Side-chain edits in an antibody Fv directed at an ANTAR domain-containing protein

The target was an ANTAR domain-containing protein, possibly represented here by a single domain. Its binding site consisted mainly of strands, bordered by loops and parts of helices.

Target sequence: MVAVTLTCSDPAPSQLTAEAVTDLIWVHSRHEDRVEHIRTRVDLNCYRIAAAIIADTPDAATMNLRHVCERALQQAPALRGWCLALT

Starting Fv: VH: QVQLQQSGPRLVRPSQTLSLTCAISGDSQSSLRVHWSWIRQSPSRGLEWLGRTYSGYRGGNDYAVSVKSRITVNPDTSRNQFTLQLNSVTPEDTALYYCARLIIYGRDDSSKKWYWGQGTLVTVSS VL: QSALTQPASVSGSPGQSITISCTGTSSDSWFGDFVSWYQQHPDKAPKVLLYEGSNRPSGVSSRFSGSKSGNTASLTISGLQAEDQADYHCSSYGVSQALVFGGGTKLTVL

Here is the predicted structure of the unmutated complex.
Amino acid sequence: MVAVTLTCSDPAPSQLTAEAVTDLIWVHSRHEDRVEHIRTRVDLNCYRIAAAIIADTPDAATMNLRHVCERALQQAPALRGWCLALT
Amino acid sequence: QVQLQQSGPRLVRPSQTLSLTCAISGDSQSSLRVHWSWIRQSPSRGLEWLGRTYSGYRGGNDYAVSVKSRITVNPDTSRNQFTLQLNSVTPEDTALYYCARLIIYGRDDSSKKWYWGQGTLVTVSS
Amino acid sequence: QSALTQPASVSGSPGQSITISCTGTSSDSWFGDFVSWYQQHPDKAPKVLLYEGSNRPSGVSSRFSGSKSGNTASLTISGLQAEDQADYHCSSYGVSQALVFGGGTKLTVL
Repeated sequence: MVAVTLTCSDPAPSQLTAEAVTDLIWVHSRHEDRVEHIRTRVDLNCYRIAAAIIADTPDAATMNLRHVCERALQQAPALRGWCLALT
Repeated sequence: QVQLQQSGPRLVRPSQTLSLTCAISGDSQSSLRVHWSWIRQSPSRGLEWLGRTYSGYRGGNDYAVSVKSRITVNPDTSRNQFTLQLNSVTPEDTALYYCARLIIYGRDDSSKKWYWGQGTLVTVSS
Repeated sequence: QSALTQPASVSGSPGQSITISCTGTSSDSWFGDFVSWYQQHPDKAPKVLLYEGSNRPSGVSSRFSGSKSGNTASLTISGLQAEDQADYHCSSYGVSQALVFGGGTKLTVL
């Protein structure tokens, strides 16, 4: 499993539930991303997202997860003001 | 109520192809988010996931690394079934074979129900 | 060789609690969030007990609970009963394939 973090600056807009974030990531995943399972943990100003992704290496899996999250950040109004945390 | 009914030969000679069929009732083979899987069990290796077929955006198949060169899992939407073909079998392929309906991501409790076929003991022997 | 490590056997007496471990191959604090547990009685197909580490489907007794720490997930059976005598399997996601199983644990109720 690989993981990324979404953060927002203070003050946060209303935060989504873990289930809602998981659904948004699923909606923006494509078959070729090879996402098998997504888990989300919600903290203050923070969404931690872990996924099981089939890839040749953990680095490739992490890149795929980052791409899915970037797509969701660009397209989902509910994620306005959120960004991927720097690795 | 979902039921999975397996059929196929119980004895296969070495080097031949093992072929099994899983007939589905109470659901459609083309249902989204459902993974139609083959799993086998032997005393020496326990449970082994072999592969799956699933419908969705483009459909797809995934296979276990240990068998990917010899395995094919085929959907058959028109007959509401799916099949396993395992080529070039050896005695090490002797196992109890299951088909299964698995939903492996957890949105709600009803999507977590796993259904298994009755099992088919396949012996690979001269 | 199993991708996930389970003890080969465990035993306990009626009324006791027992714990079965499932250990992944890498250091991953998320591992337990992706583990499923199955019970298998002789001559029967496996039945799911827990998914996502600790969630019980409807109809599974609350005597079955899950926990996680680091790259290890644990199944605990409390109030052990004779009918709990069975094989127990864990599963998770592989690196290059969708699903992998542990080697299984035989539980004996004394």

Binder residues carry the prefix H: (heavy chain) or L: (light chain), and residues without a prefix belong to the target. Numbering runs sequentially along each chain and follows no antibody scheme. All structures and binding outcomes were predicted by computation, and none was measured.

(1) L:Asp33Asn changed a CDR-L1 residue that lay against Arg39 and formed salt bridges with Arg39 and Arg41. Predicted affinity fell far below that of the starting design. The variant could not be placed reliably on the target. Asparagine is close to aspartate in size but neutral, so the lost charge was the likely cause.

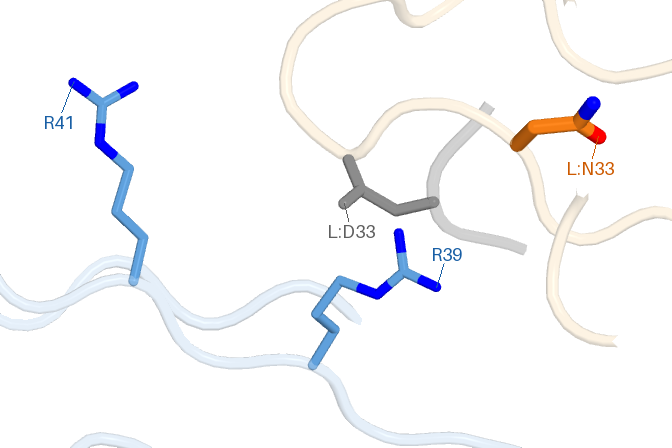
L:Asp33Asn with Arg39 and Arg41, showing the old side chain in gray, the new one in orange and target residues in blue. These views use one predicted model apiece and draw its polar contacts as dashes; the description keeps to bonds found in a majority of the models.

(2) L:Ala98Trp enlarged a CDR-L3 residue that only grazed Glu36 and Ile54. The binder bearing this edit was predicted to underperform the starting design. Its bound position was uncertain, leaving no contacts to explain the result, although the indole may have been too large for the space.

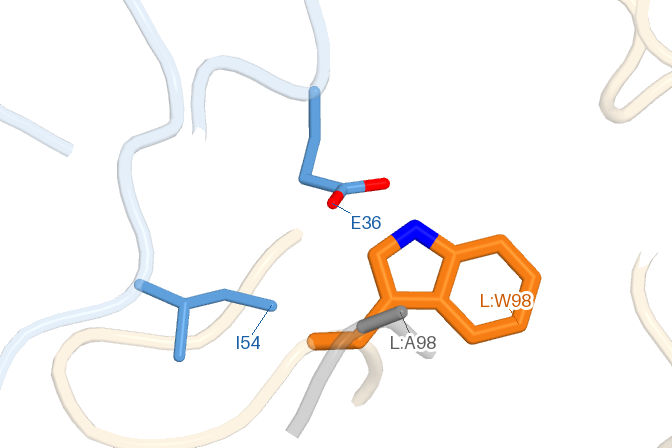
L:Ala98Trp with target residues Glu36 and Ile54.

(3) L:Val95Phe replaced a CDR-L3 residue in marginal contact with Ile53, Ile54 and Ala55. The variant was expected to bind more tightly than the starting design and became the best design so far. L:Phe95 packed against Pro58 and Ala61 and formed a backbone-to-backbone hydrogen bond with Ala55, while H:Ile104 gained contact with Trp26. The ring probably reached a nonpolar helical patch that valine was too short to cover.

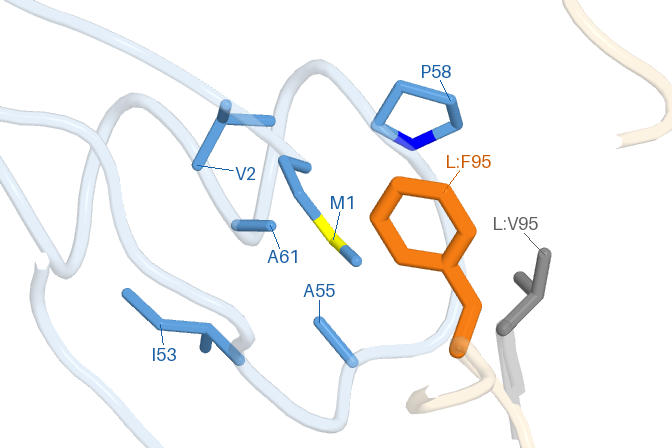
L:Val95Phe with target residues including Ile53, Ala55, Pro58 and Ala61.

(4) L:Phe34Pro removed a CDR-L1 ring that sat among Met1, His37, Arg39, Ala50, Ala51 and Ala52. In the modelled complex, this variant bound far less favorably than the best design so far. No dependable binding arrangement emerged. Proline probably could not fill the ring's place and may also have distorted the loop.

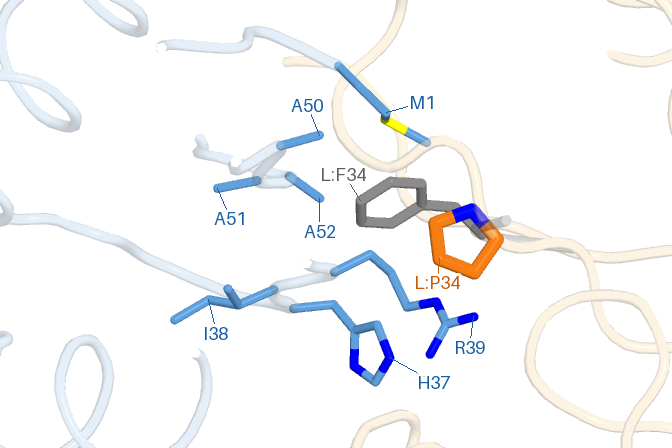
L:Phe34Pro laid onto the earlier design's pose, with target residues including Met1, His37, Arg39 and Ala50.

(5) L:Phe34Tyr added a hydroxyl to the same ring, beside Met1, His37, Arg39 and the alanines. The edit made predicted binding much weaker than for the best design so far. The geometry of the complex was uncertain, but a closely fitted site may have offered the hydroxyl neither room nor a hydrogen-bonding partner.

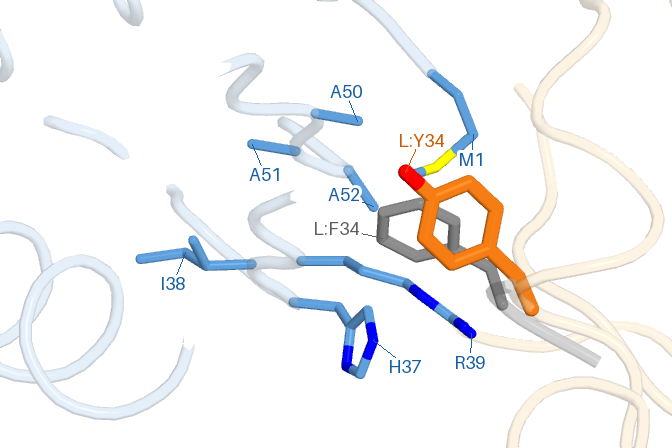
L:Phe34Tyr with target residues Met1, His37 to Arg39 and Ala50 to Ala52.

(6) L:Ser29Asp introduced a charge in CDR-L1 where serine had only brushed Arg41. Predicted affinity rose above that of the best design so far, and the edit was carried forward with L:Val95Phe. L:Asp29 made a salt bridge and a backbone hydrogen bond with Arg41. This pairing apparently outweighed the loss of a hydrogen bond from L:Asp28 to the Met1 backbone.

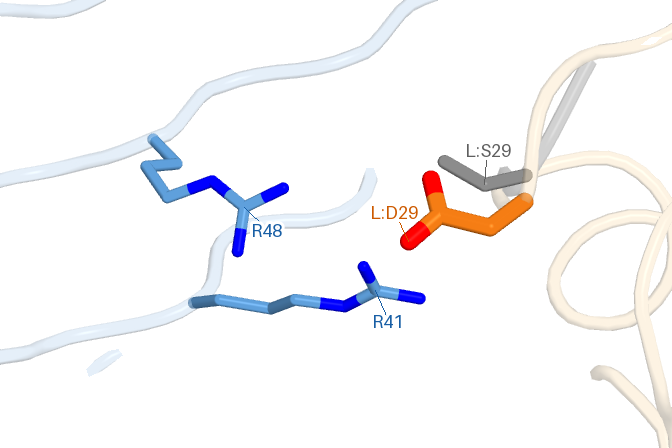
L:Ser29Asp with target residues Arg41 and Arg48.

(7) L:Trp30Gly deleted a CDR-L1 side chain that covered Ala3, Arg39, Arg41, Arg48 and Ala50. This binder was predicted to underperform the best design so far by a wide margin. Glycine made no persistent target contact, and the backbone hydrogen bond between L:Asp29 and Arg41 disappeared. The indole had probably supplied both broad packing and cation–π attraction to the arginines.

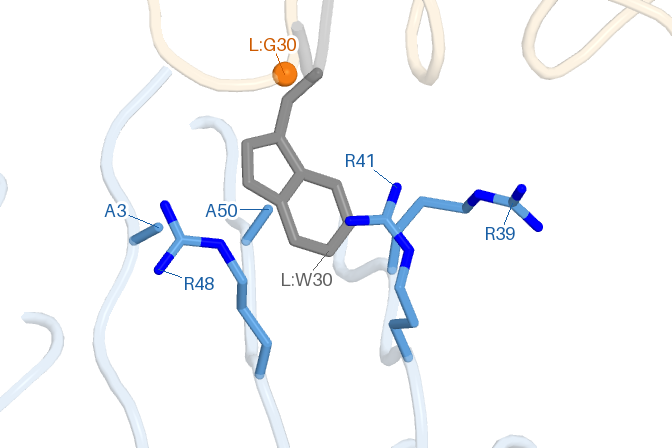
L:Trp30Gly with target residues Ala3, Arg39, Arg41, Arg48 and Ala50.

(8) L:Phe34Gln put a flexible amide in place of the ring contacting Met1, His37, Arg39 and Ala50 to Ala52. The variant was expected to bind much more loosely than the best design so far. Glutamine retained only the Met1 contact, and His37 lost its hydrogen bond with L:Glu52 while gaining a backbone hydrogen bond with L:Asp33. A polar side chain seemed a poor match for the alanine-rich surface.

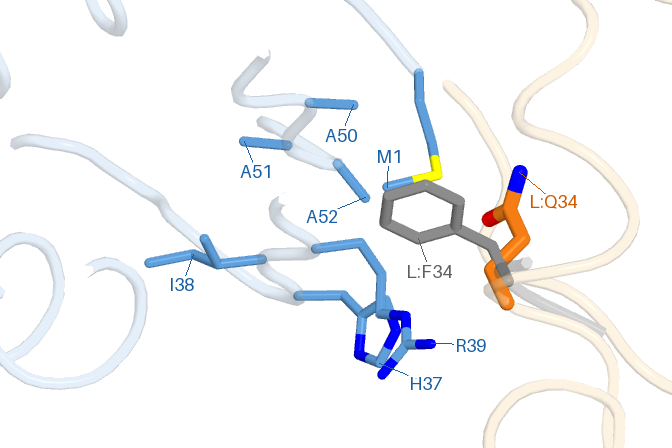
L:Phe34Gln with target residues Met1, His37 to Arg39 and Ala50 to Ala52.

(9) L:Asp33Arg reversed the charge that paired with Arg39 and Arg41. In the modelled complex, binding was far less favorable than for the best design so far. L:Arg33 lay against both arginines, and both it and L:Glu52 formed backbone hydrogen bonds with Arg39. However, its positive charge sat near Arg41, which lost its backbone hydrogen bond with L:Asp29, and H:Ile104 left Trp26. As with asparagine, the missing salt bridges probably mattered, here compounded by repulsion.

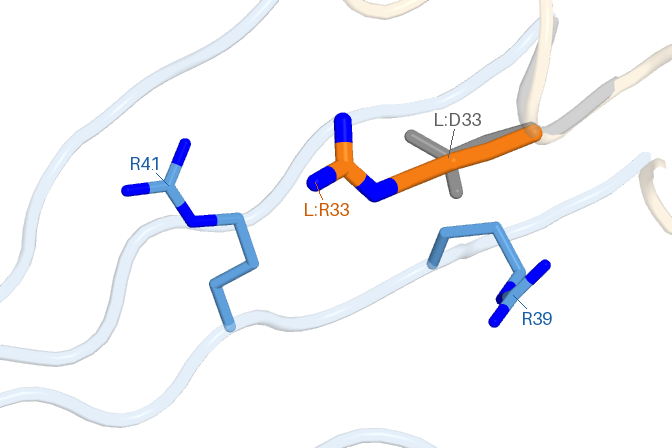
L:Asp33Arg with target residues Arg39 and Arg41.

(10) L:Phe34Ser substituted a small polar residue for the ring spanning Met1, His37, Arg39 and the alanines. The edit made predicted binding weaker than for the best design so far. Serine touched only Met1, L:Glu52 lost its hydrogen bond to His37, and H:Arg107 left Glu19. New contacts from L:Asp28 and L:Trp30 to Met1, and from L:Asp33 to His37, may have partly offset the missing ring.

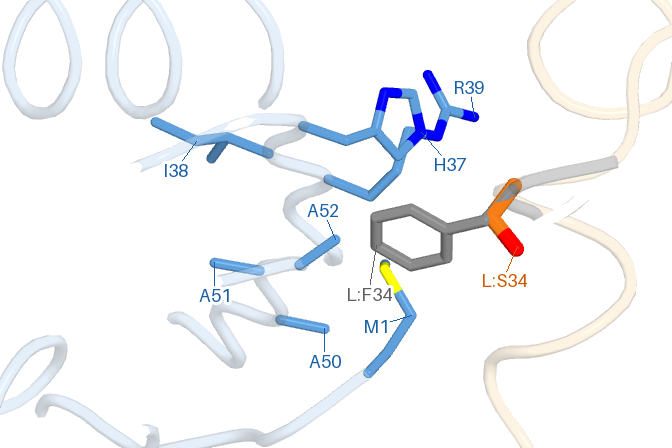
L:Phe34Ser with target residues Met1, His37 to Arg39 and Ala50 to Ala52.

(11) L:Trp30Val placed a short, branched side chain where the indole had met Ala3, Arg39, Arg41, Arg48 and Ala50. Predicted affinity went down relative to the best design so far. Valine reached only Ala50, and the salt bridge from L:Asp33 to Arg39 was lost. Hydrophobic character alone appeared insufficient without coverage of the arginines.

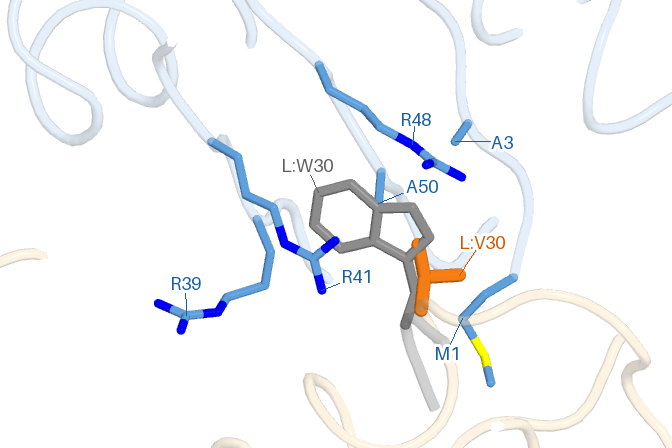
L:Trp30Val with target residues including Arg39, Arg41, Arg48 and Ala50.

(12) L:Glu52Tyr changed a CDR-L2 residue that rested against His37 and Arg39, with a hydrogen bond to the former and a salt bridge to the latter. The binder bearing it was predicted to perform far worse than the best design so far. Tyrosine preserved the packing and the hydrogen bond but not the salt bridge, which suggested that charge was the important property.

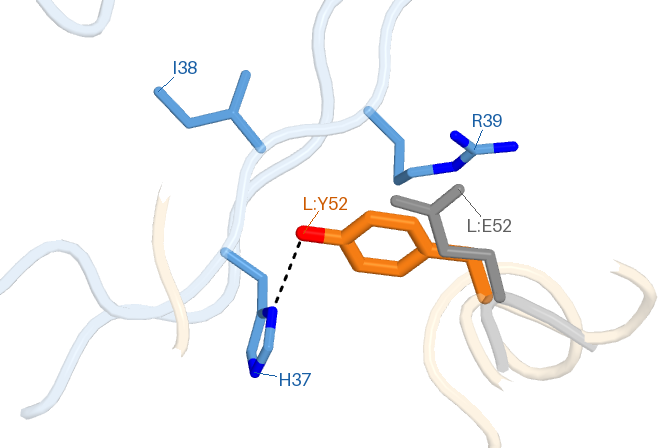
L:Glu52Tyr with target residues His37, Ile38 and Arg39.

(13) L:Phe34Leu exchanged the ring among Met1, His37, Arg39 and Ala50 to Ala52 for an aliphatic group. Binding was expected to be much looser than for the best design so far. The variant had no well-defined position on the target. Taken with the other replacements here, the result pointed to a need for a flat, unsubstituted ring.

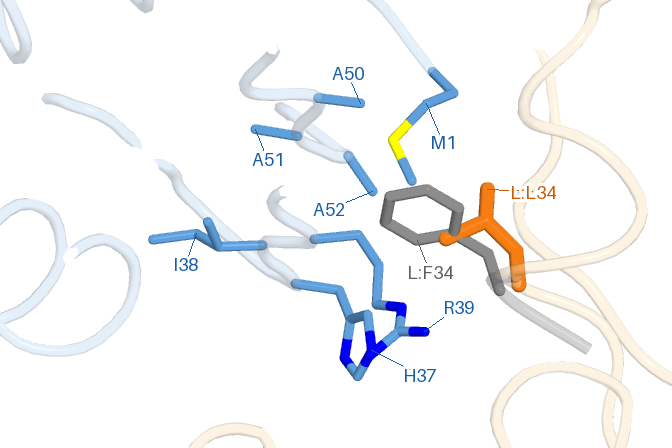
L:Phe34Leu with target residues Met1, His37 to Arg39 and Ala50 to Ala52.

(14) L:Trp30Leu put a medium-sized aliphatic residue in place of the indole over Ala3, Ala50 and the arginine cluster. In the modelled complex, the variant bound less favorably than the best design so far. Leucine contacted Met1, Val2 and Ala50. L:Asp33 lost both salt bridges and L:Asp29 lost its backbone hydrogen bond to Arg41, suggesting that tryptophan also helped position its acidic neighbors.

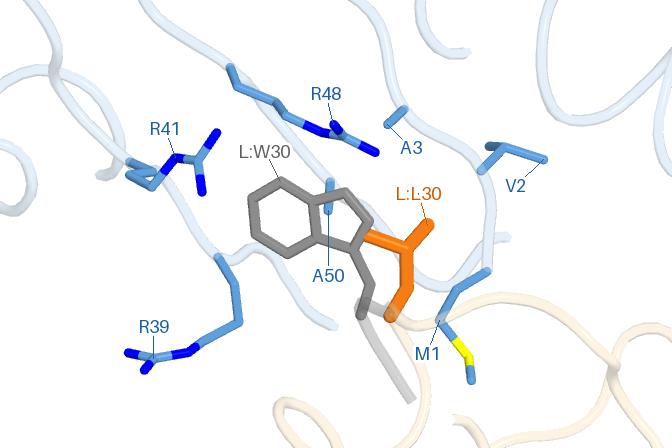
L:Trp30Leu with target residues including Met1, Val2, Arg39, Arg41 and Ala50.

(15) H:Ile104Arg altered a CDR-H3 residue that lay against Trp26 and Glu36. The edit made predicted binding stronger than for the best design so far and was retained alongside L:Val95Phe and L:Ser29Asp. Arginine kept the Trp26 contact and hydrogen-bonded to the Val35 backbone, although H:Arg107 lost contact with Glu19. Its length and terminal donor groups probably allowed it to combine packing with a polar anchor.

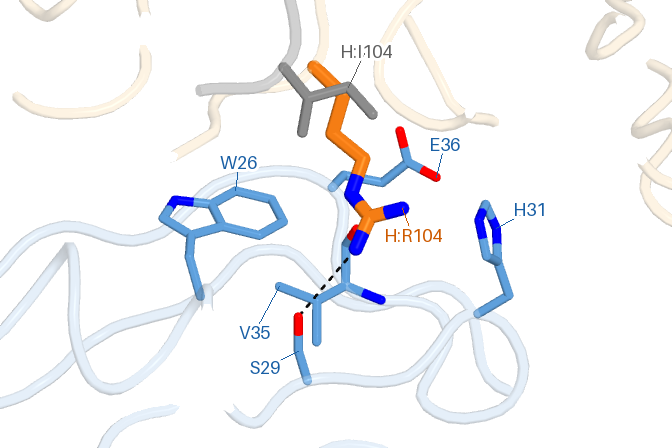
H:Ile104Arg with target residues including Trp26, Val35 and Glu36.

(16) L:Trp30Met introduced a long, flexible side chain where tryptophan now touched Arg39, Arg41, Arg48 and Ala50. Predicted affinity dropped below that of the best design so far. Methionine kept these contacts and added Thr40, and L:Asp28 gained contact with Met1 and a salt bridge to Arg48, but L:Asp33 lost its bridge to Arg39. Touching the same residues apparently did not substitute for an aromatic face.

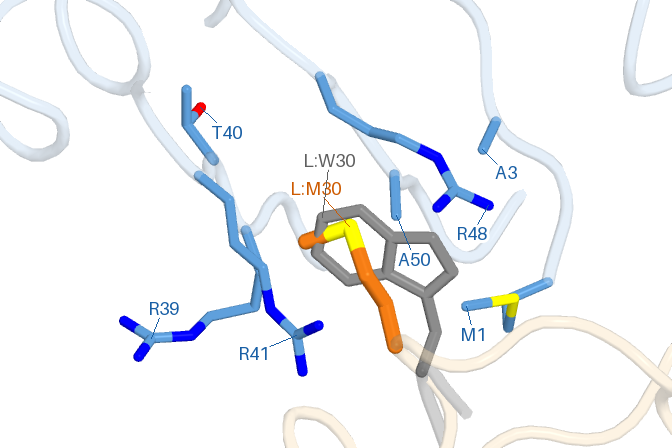
L:Trp30Met with target residues including Arg39, Thr40, Arg41, Arg48 and Ala50.

(17) H:Arg104Tyr replaced the arginine that engaged Trp26 and the Val35 backbone. This binder was predicted to underperform the best design so far. Tyrosine made only glancing contact with Trp26, Glu36 and His37, while H:Arg107 came to rest on Asp23. The rigid ring probably could not reproduce arginine's combination of packing and hydrogen bonding.

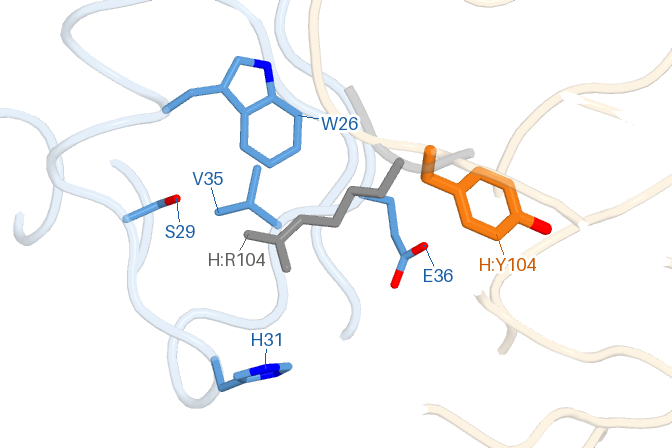
H:Arg104Tyr with target residues including Trp26, Val35 and Glu36.

The best design overall was L:Ser29Asp + L:Val95Phe + H:Ile104Arg. It was predicted to bind far better than the starting design, and its interface was modelled with confidence.

Final Fv: VH: QVQLQQSGPRLVRPSQTLSLTCAISGDSQSSLRVHWSWIRQSPSRGLEWLGRTYSGYRGGNDYAVSVKSRITVNPDTSRNQFTLQLNSVTPEDTALYYCARLIRYGRDDSSKKWYWGQGTLVTVSS VL: QSALTQPASVSGSPGQSITISCTGTSSDDWFGDFVSWYQQHPDKAPKVLLYEGSNRPSGVSSRFSGSKSGNTASLTISGLQAEDQADYHCSSYGFSQALVFGGGTKLTVL

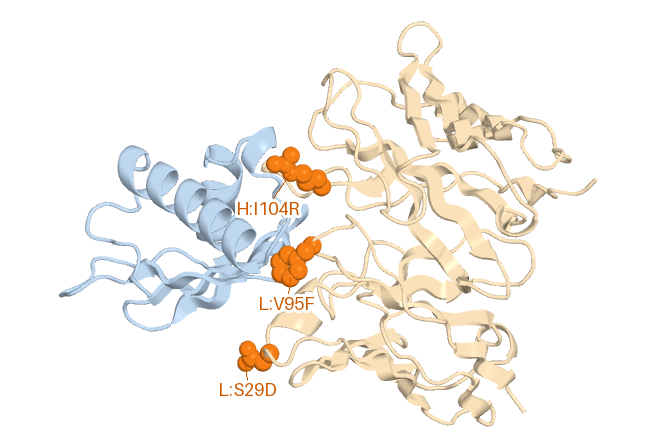
The whole final complex, with the target in pale blue, the binder in pale orange and side chains that differ from the start as orange spheres.

Taken together, the predictions favored a binder that met the target's arginine-bearing strands with acidic and aromatic side chains. L:Asp29, L:Asp33 and L:Glu52 supplied negative charge to Arg39 and Arg41. L:Trp30 laid a broad aromatic face against the arginine cluster, and L:Phe34 fitted between Met1, His37, Arg39 and the alanine strand. Beyond this core, the preferred residues were phenylalanine at L:95, large enough to reach Pro58 and Ala61, and arginine at H:104, able to lie against Trp26 while donating a hydrogen bond to the Val35 backbone.

The predictions argued against removing the negative charge at L:33 or L:52, even when shape or packing was preserved, and against tryptophan's bulk at L:98. They also disfavored smaller, nonaromatic residues at L:30 and every replacement tried for L:Phe34, including the usually conservative tyrosine and leucine.